Student: The target is a lysozyme inhibitor LprI-like N-terminal domain-containing protein from Paracoccaceae.

Target sequence: MTVDLRLLGMAFAGVLSLSGWVSAGFAQQLDCSNPVAQVEMTGCASLDYDKADAALNAVWKQAMAKAQEMDKSIGAGDVPAATILRDAQRAWIPYRDKACEAESLKARGGTLQQQLFYECLTRMTGIRTDDLASFATEY

Starting minibinder: NMYEQFFRPSQFLFEQIAEAKKNGDNEKLDKLKEKLKEKFKQYVDQYGEDYDEDVFNEILSKVQ

Co-folded model of the target and the binder:
């Protein structure tokens, strides 16, 4: 585990700024039909990302199954399709996160920054999902 | 590292967990922990790693 106190301190500071508005009952039920406070907008963007992330995972399983089917007929010396696809995914995850961190700099230092980060994650995750769905589909 | 990469996109959820813990809202805390667990399972699956309960609990132990 390499999560250190300095990284948690930054996240902890953000949590402290959220505590002044939340009651226990309302904190469990985020209503995204008409968010108006920044914390609501950030939470709803995070939920949109959660949905995009789950959709990516579902398509990822389909793409990996396709790659494994391709591997039933590979020749000696071929790199498996499953290996190639997983290596691409392992490279894509940190790229998405870093690219969206950079995108969020448009609102650096403000409470909007985290909302922009999640909106970027949702957008890039949707694009990757489409690419993986295309991979999983025959020509 | 893989675990640091998991924390950043999940940061809002960690913040909600820390708040629920501070407020003593155990029902919300349990729901949020289960959501985080499912996100971690999805994440490690894409990396080609097995879900490990002890690793997940260590991640949770660092959230204040």
């Amino acid at each position: 585990m390499t999560v250190d106190l300095r990284l948690l301190g930054m996240a902890f500071a953000g949590v402290l700024s959220l505590s002044g508005w939340v009651s226990a009952g309302f904190a469990q039920q985020l209503d995204c039909s008409n968010p108006v406070a920044q914390v609501e907008m950030t939470g709803c963007a995070s939920l949109d990302y959660d949905k995009a992330d789950a959709a990516l995972n579902a398509v990822w399983k389909q793409a990996m199954a396709k790659a494994q089917e391709m591997d039933k007929s590979i020749g000696a010396g071929d790199v498996p399709a499953a290996t190639i696809l997983r290596d691409a995914q392992r490279a894509w995850i940190p790229y998405r996160d870093k690219a969206c961190e950079a995108e969020s700099l448009k609102a650096r230092g403000g409470t909007l920054q985290q909302q922009l980060f999640y909106e970027c994650l949702t957008r890039m995750t949707g694009i990757r999902t489409d690419d993986l769905a295309s991979f999983a589909t025959e020509y | 590292n893989m675990y640091e990469q998991f924390f950043r996109p999940s940061q809002f959820l960690f913040e909600q967990i820390a708040e629920a813990k501070k407020n003593g809202d155990n029902e919300k805390l349990d729901k949020l922990k289960e959501k985080l667990k499912e996100k971690f399972k999805q994440y490690v699956d894409q990396y080609g790693e097995d879900y490990d309960e002890d690793v997940f609990n260590e991640i949770l132990s660092k959230v204040q």

Tutor: All structures and outcomes here are a model's predictions, plausible but never checked by measurement.

Student: What does Glu15Asp do? This glutamate in the binder's second helix only grazes the target's Gln114.

Tutor: Predicted binding is about the same, so the starting design remains the current lead. The binder shifts, and the shorter aspartate finds no lasting contact. There was probably little to lose.

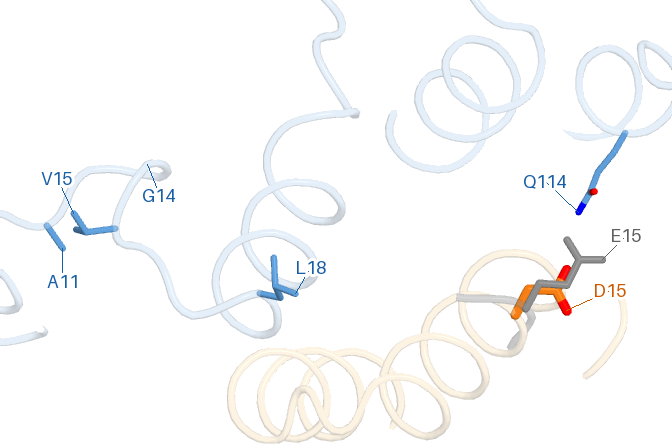
Glu15Asp near the target's Val15 and Gln114, with the old side chain gray, the new one orange and target residues blue. Each close-up shows one of several predicted models, with close polar atoms joined by dashes; the discussion ignores those that don't recur across predictions.

Student: And Lys28Arg? The lysine, in the binder's third helix, rests against the target's Ala27 and hydrogen-bonds to its backbone.

Tutor: This candidate is level with the current lead and is set aside. In a shifted pose, arginine keeps that bond and leans on the target's Gln28. Either long, positive side chain seems to serve.

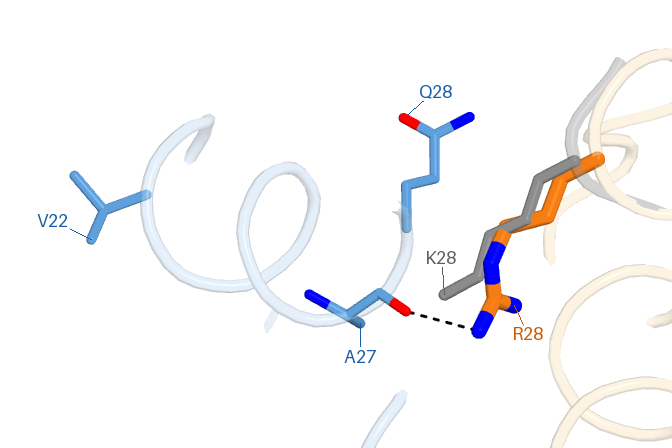
Lys28Arg with the target's Val22, Ala27 and Gln28.

Student: Further along that helix, Lys39 forms salt bridges with the target's Asp50 and Asp53. What about Lys39Tyr?

Tutor: It is a poorer predicted binder, so lysine stays. Tyrosine touches and hydrogen-bonds to the target's Asp50, but the salt bridges are gone. This acidic patch probably needs a positive partner.

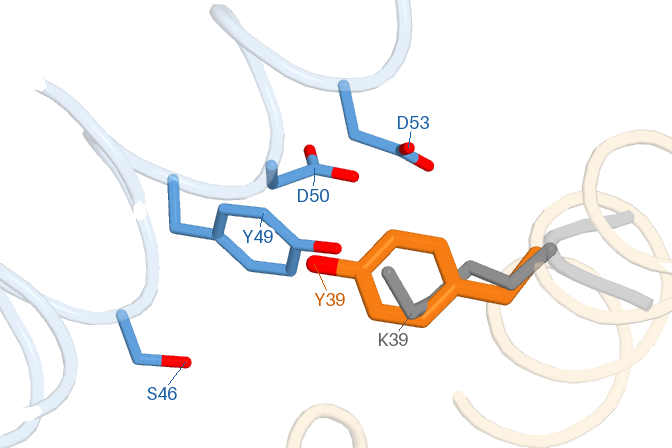
Lys39Tyr with the target's Asp50 and Asp53.

Student: How does Phe7Val/Phe12Leu/Gly48Asp fare? Phe7, in the binder's first helix, has no stable contact. Phe12, in the second, lies against the target's Thr42, Gly43, Ser46 and Tyr118, while Gly48, in a loop, brushes its Arg86 and Arg90.

Tutor: The result is a poorer predicted binder, which is dropped. Val7 makes no lasting contact, and Leu12 loses the target's Gly43 and Ser46. Asp48 pairs with the target's Arg86, but the binder moves and its Asp45 and Gln46 lose their backbone hydrogen bonds with that arginine. Either loss could matter.

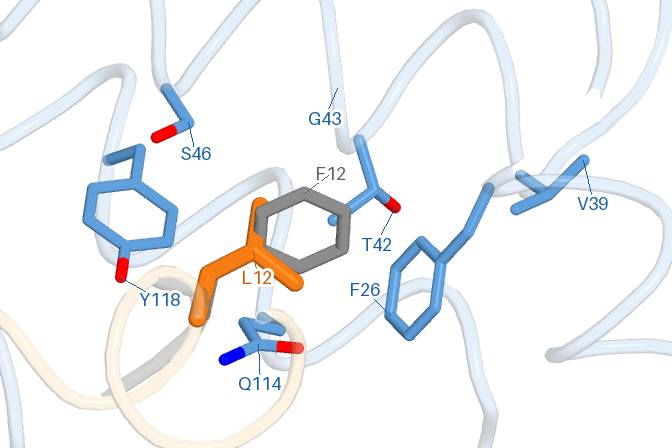
Phe12Leu with the target's Thr42, Gly43, Ser46 and Tyr118.

Student: Pro9, in the binder's first loop, sits against the target's Tyr49 and Asp97, with a backbone hydrogen bond to its Tyr118. What happens with Pro9Val?

Tutor: The prediction hardly moves, and proline is retained. Valine keeps the bond and the target's Tyr49, trading Asp97 for Phe117 and Leu121. A compact, nonpolar substitute apparently fits these greasy surroundings.

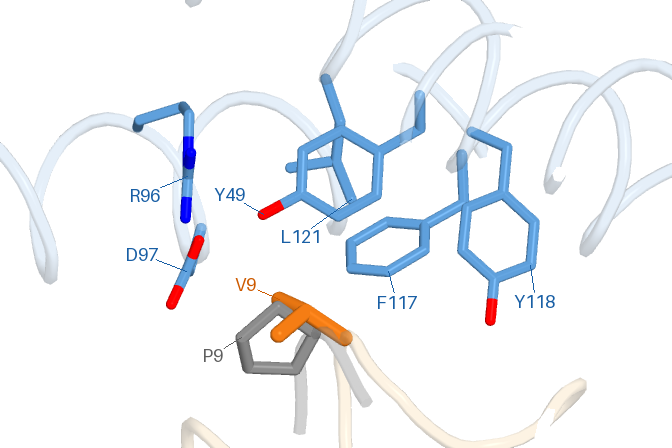
Pro9Val with the target's Tyr49, Asp97, Phe117 and Leu121.

Student: And Gln11Leu/Phe12Pro/Gln64Asn? The binder's Gln11, like Phe12 beside it, has a backbone hydrogen bond with the target's Tyr118. Gln64, at the binder's tip, has no regular partner.

Tutor: That is a much poorer predicted binder and is discarded. Both bonds vanish. Leu11 meets the target's Val15, Pro12 reaches only its Ser46 and Tyr118, and Asn64 stays free. Proline lacks both an aromatic ring and a backbone NH, making it a suspect, though it is not tried alone.

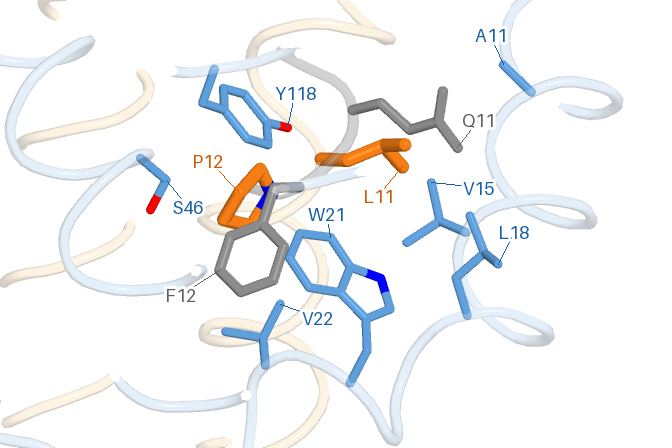
Phe12Pro and Gln11Leu with the target's Val15, Ser46 and Tyr118.

Student: Tyr47, ending the binder's third helix, lies against the target's Arg90 and Ile93, with a backbone hydrogen bond to the arginine. What of Tyr47Val?

Tutor: It is a better predicted binder and becomes the current lead. Valine keeps both interactions with the target's Arg90 and gives up Ile93, while the binder's Lys28 loses its hydrogen bond. Fewer contacts hardly explain a gain; perhaps less bulk lets the helix settle into the shifted pose.

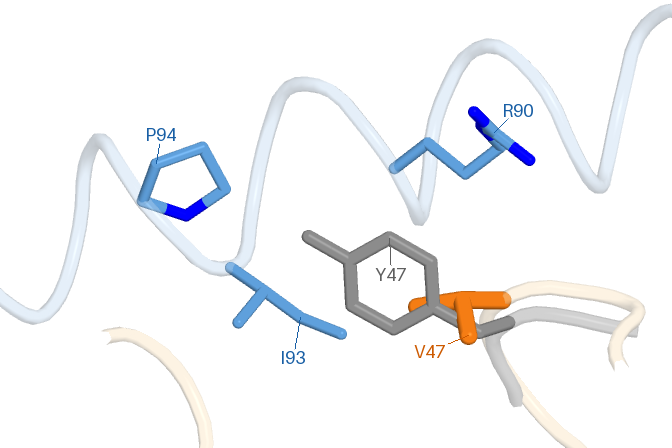
Tyr47Val with the target's Arg90, Ile93 and Pro94.

Student: The binder's Lys28 now just skims the target's Phe26. What does Lys28Arg do in this setting?

Tutor: Nothing appreciable, so it is not kept. Arginine touches the target's Gln28, a contact that seems to add little.

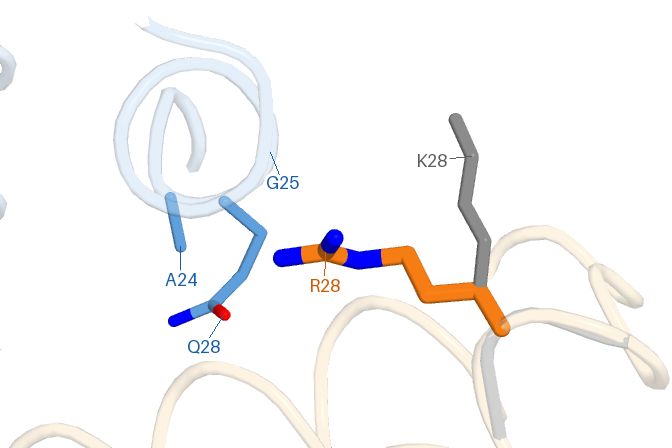
Lys28Arg with the target's Ala24 and Gln28, the old binder overlaid on the new pose.

Student: And Lys28Ile, at the same lightly engaged lysine?

Tutor: It is an equivalent predicted binder, leaving the current lead in place. Isoleucine rests on the target's Ala24, so charge appears unnecessary here.

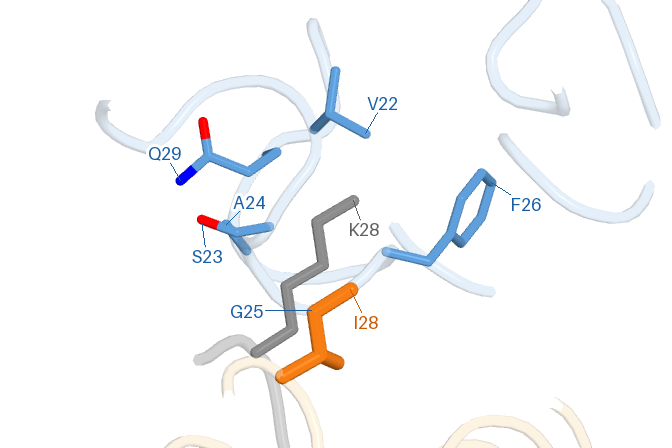
Lys28Ile with the target's Ala24 and Phe26.

Student: Ser10, in the binder's first loop, is at the fringe of the target's Tyr118. How about Ser10Asn?

Tutor: This gives a better predicted binder, the new current lead. The pose shifts, yet asparagine is just as loosely in touch, so contacts offer no explanation. It might favor a useful loop shape.

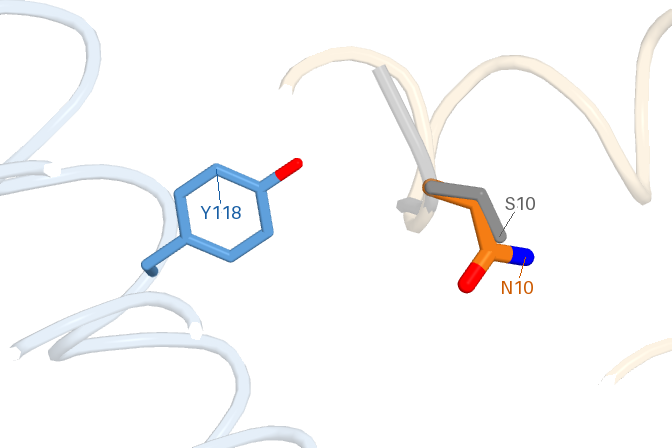
Ser10Asn beside the target's Tyr118.

Student: What about Pro9Leu/Asp25Ser/Gly48Phe? All are binder loop residues: Pro9 sits against the target's Tyr49 and Asp97, Asp25 grazes its Gln28, and Gly48 its Arg86 and Arg90.

Tutor: A far poorer predicted binder results, and it is dropped. The model cannot place it reliably, so there are no contacts to interpret. Added bulk at binder position 9 or 48 is only a guess at the cause.

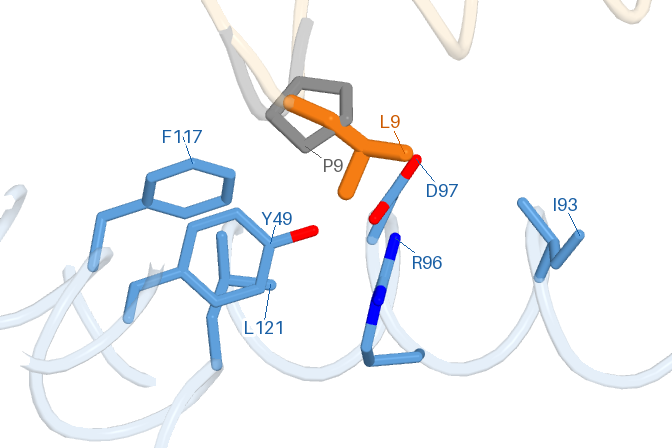
Pro9Leu overlaid on the earlier design's pose, with the target's Tyr49, Asp97 and Leu121.

Student: And Pro9Asn/Phe12Ser/Gln42Tyr? The binder's Pro9 and Phe12 both engage the target's Tyr118, and Gln42, in the third helix, touches its Asn57.

Tutor: This is a much poorer predicted binder, also not kept. Asn9 hydrogen-bonds to the target's Asp97 and Tyr42 adds its Trp60, but Ser12 scarcely reaches anything. The pose changes, and positions 9 and 12 lose their bonds to the target's Tyr118. Polar replacements probably cannot supply the lost nonpolar packing, though the blame cannot be divided.

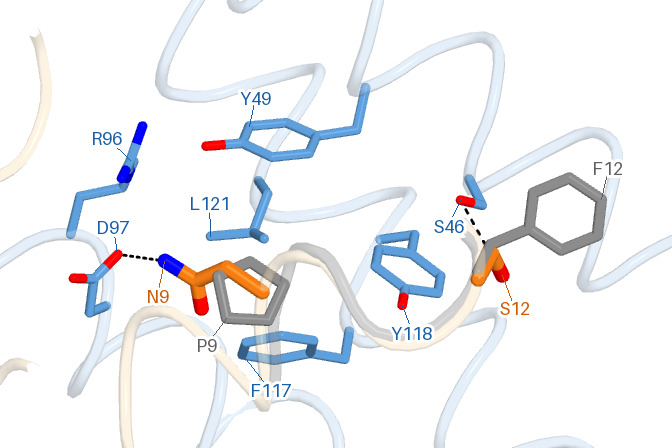
Pro9Asn and Phe12Ser with the target's Ser46, Asp97 and Tyr118, the old binder overlaid on the new pose.

Student: Arg8, in the binder's first helix, pairs with the target's Glu101 and lies on its Phe117. What comes of Arg8Pro/Gln42His/Gly48Glu, which also alters the residues facing the target's Asn57 and Arg86?

Tutor: It is a comparable predicted binder, so the current lead stands. Pro8 loses the salt bridge. In the shifted pose, His42 hydrogen-bonds to the target's Asp53, Glu48 meets its Met64 and Arg86, and the binder's Gln11 gains contacts. Gains may offset losses.

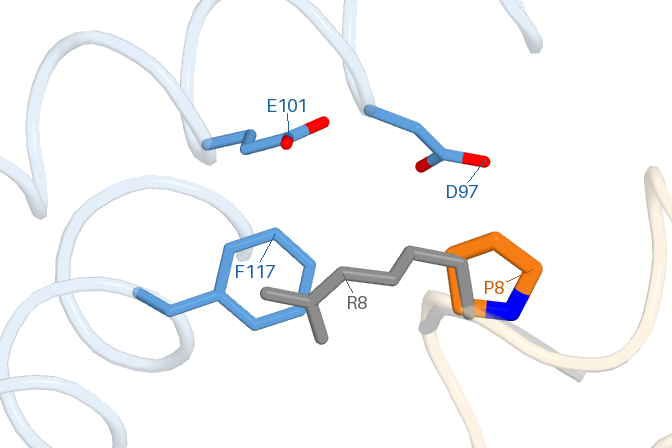
Arg8Pro with the target's Asp97, Glu101 and Phe117.

Student: What about Pro9Leu alone, where the proline meets the target's Tyr49, Asp97 and Tyr118?

Tutor: By itself it makes a far poorer predicted binder, so proline stays. Leucine keeps the backbone bond and touches the target's Asp97 and Leu121, but loses Tyr49. The binder shifts, and its Lys35, Tyr43 and Val47 lose packing. Since valine was tolerated earlier, leucine is probably too long. It could account for the earlier triple replacement containing it.

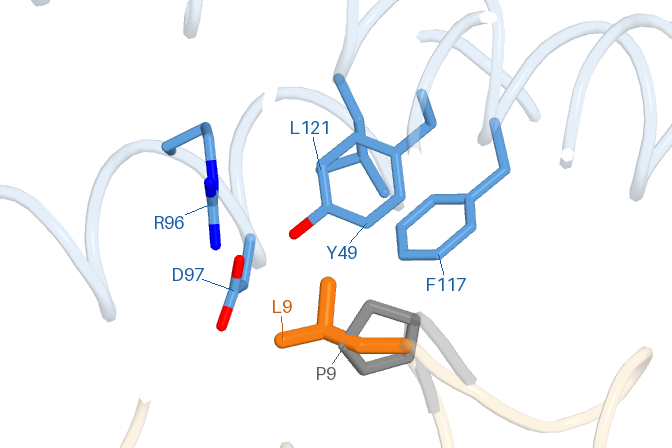
Pro9Leu with the target's Tyr49, Asp97 and Leu121, the old binder overlaid on the new pose.

Student: And Pro9Ser/Asp25Ser/Val47Ala? Besides that proline, it changes the binder's Asp25, near the target's Gln28, and Val47, against its Arg90.

Tutor: The candidate is a much poorer predicted binder and is set aside. Ser9 and Ala47 keep their backbone bonds but lose their packing, and Ser25 has no partner. The pose shifts, bringing the binder's Arg8 near the target's like-charged Lys98. Together, the small side chains may leave too much space unfilled.

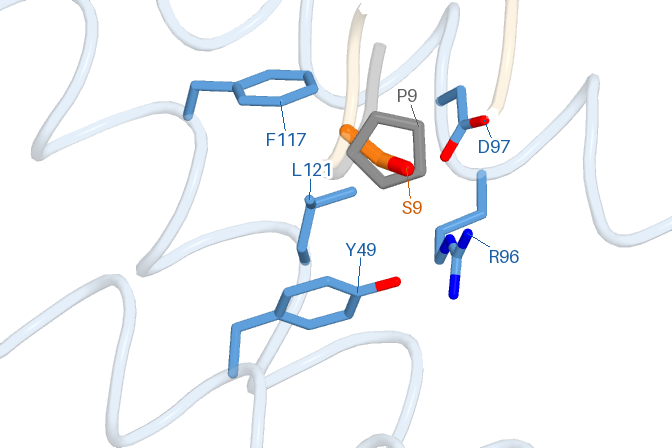
Pro9Ser with the target's Tyr49, Asp97 and Phe117.

Student: Leu13, in the binder's second helix, has no consistent target contact. What does Leu13Ile do?

Tutor: Predicted binding is essentially unchanged, and leucine remains. Isoleucine merely brushes the target's Asp50, probably too lightly to matter.

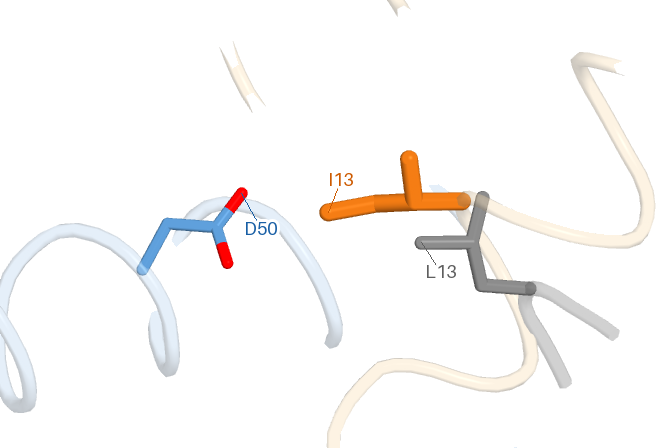
Leu13Ile near the target's Asp50.

Student: And Asp30Glu, at a third-helix binder residue also out of contact?

Tutor: It ties with the current lead and is not adopted. The pose shifts, but glutamate keeps the same charge and still finds no partner.

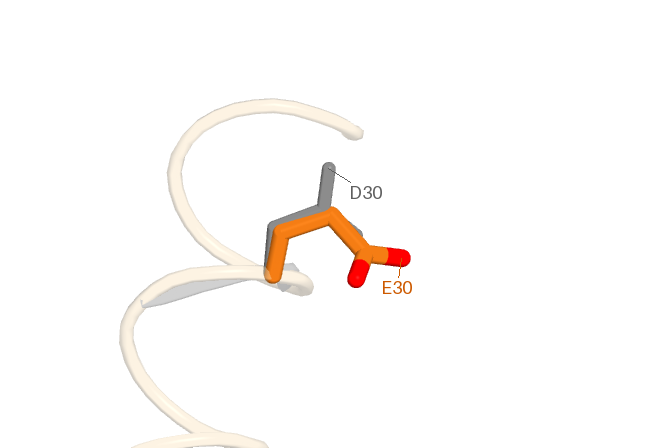
Asp30Glu with no target residue close enough to draw, the old binder overlaid on the new pose.

Student: How does Gln5Glu/Lys28Arg/Gln42Gly fare? Gln5, in the binder's first helix, skims the target's Ile93, Pro94 and Asp97. Lys28 now has no stable contact, and Gln42 touches the target's Asn57.

Tutor: It is a better predicted binder and takes over as the current lead. Glu5 settles against the target's Ile93, Arg28 hydrogen-bonds to the backbone of its Gln28, and Gly42 nearly lets go of its Asn57. The binder's Gln46 now bonds to that asparagine and touches the target's Leu56, perhaps because glycine makes room. No single replacement can be credited, and Lys28Arg alone was neutral in earlier designs.

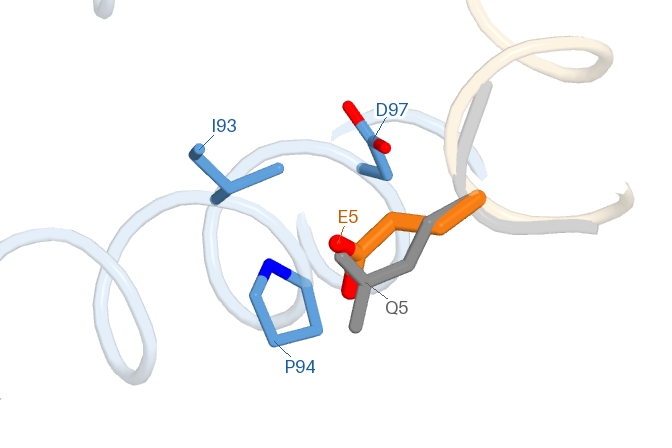
Gln5Glu with the target's Ile93, Pro94 and Asp97.

Student: Which design is best overall?

Tutor: That one, carrying Gln5Glu/Ser10Asn/Lys28Arg/Gln42Gly/Tyr47Val. It is a far better predicted binder than the start, with a confidently modelled interface.

Final sequence: NMYEEFFRPNQFLFEQIAEAKKNGDNERLDKLKEKLKEKFKGYVDQVGEDYDEDVFNEILSKVQ

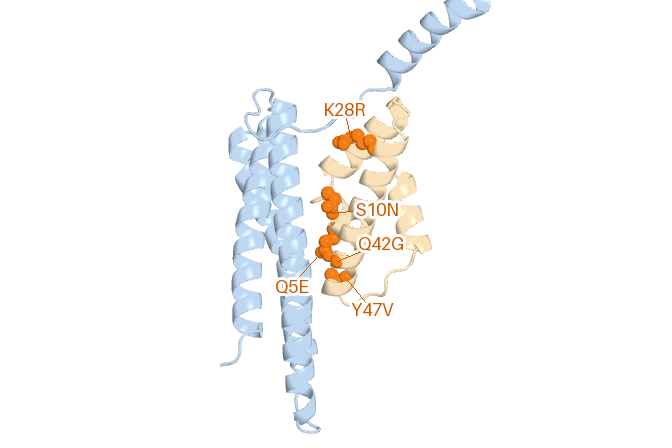
The final complex, with the target pale blue, the binder pale orange and side chains that differ from the start as orange spheres.

Student: What does this target want from a binder?

Tutor: The predictions favor a binder that grips the target's Tyr118 through backbone hydrogen bonds at positions 9, 11 and 12. Position 9 suits compact, nonpolar proline or valine, and position 10 prefers asparagine to serine. Phe12 looks worth keeping, though it was only replaced in combinations.

Along the third helix, they favor positive Lys35 and Lys39 facing the target's Asp50 and Asp53, and valine over tyrosine at 47 against its Arg90. The binder's Asp45 and Gln46, never varied, supply polar links around the target's Trp60, Lys61, Arg86 and Gln89. Binder positions 13, 15, 28 and 30 tolerate the replacements tried.

The predictions argue against leucine at binder position 9 and losing the charge at 39, and, less certainly, against polar residues at 9 or smaller ones at 12.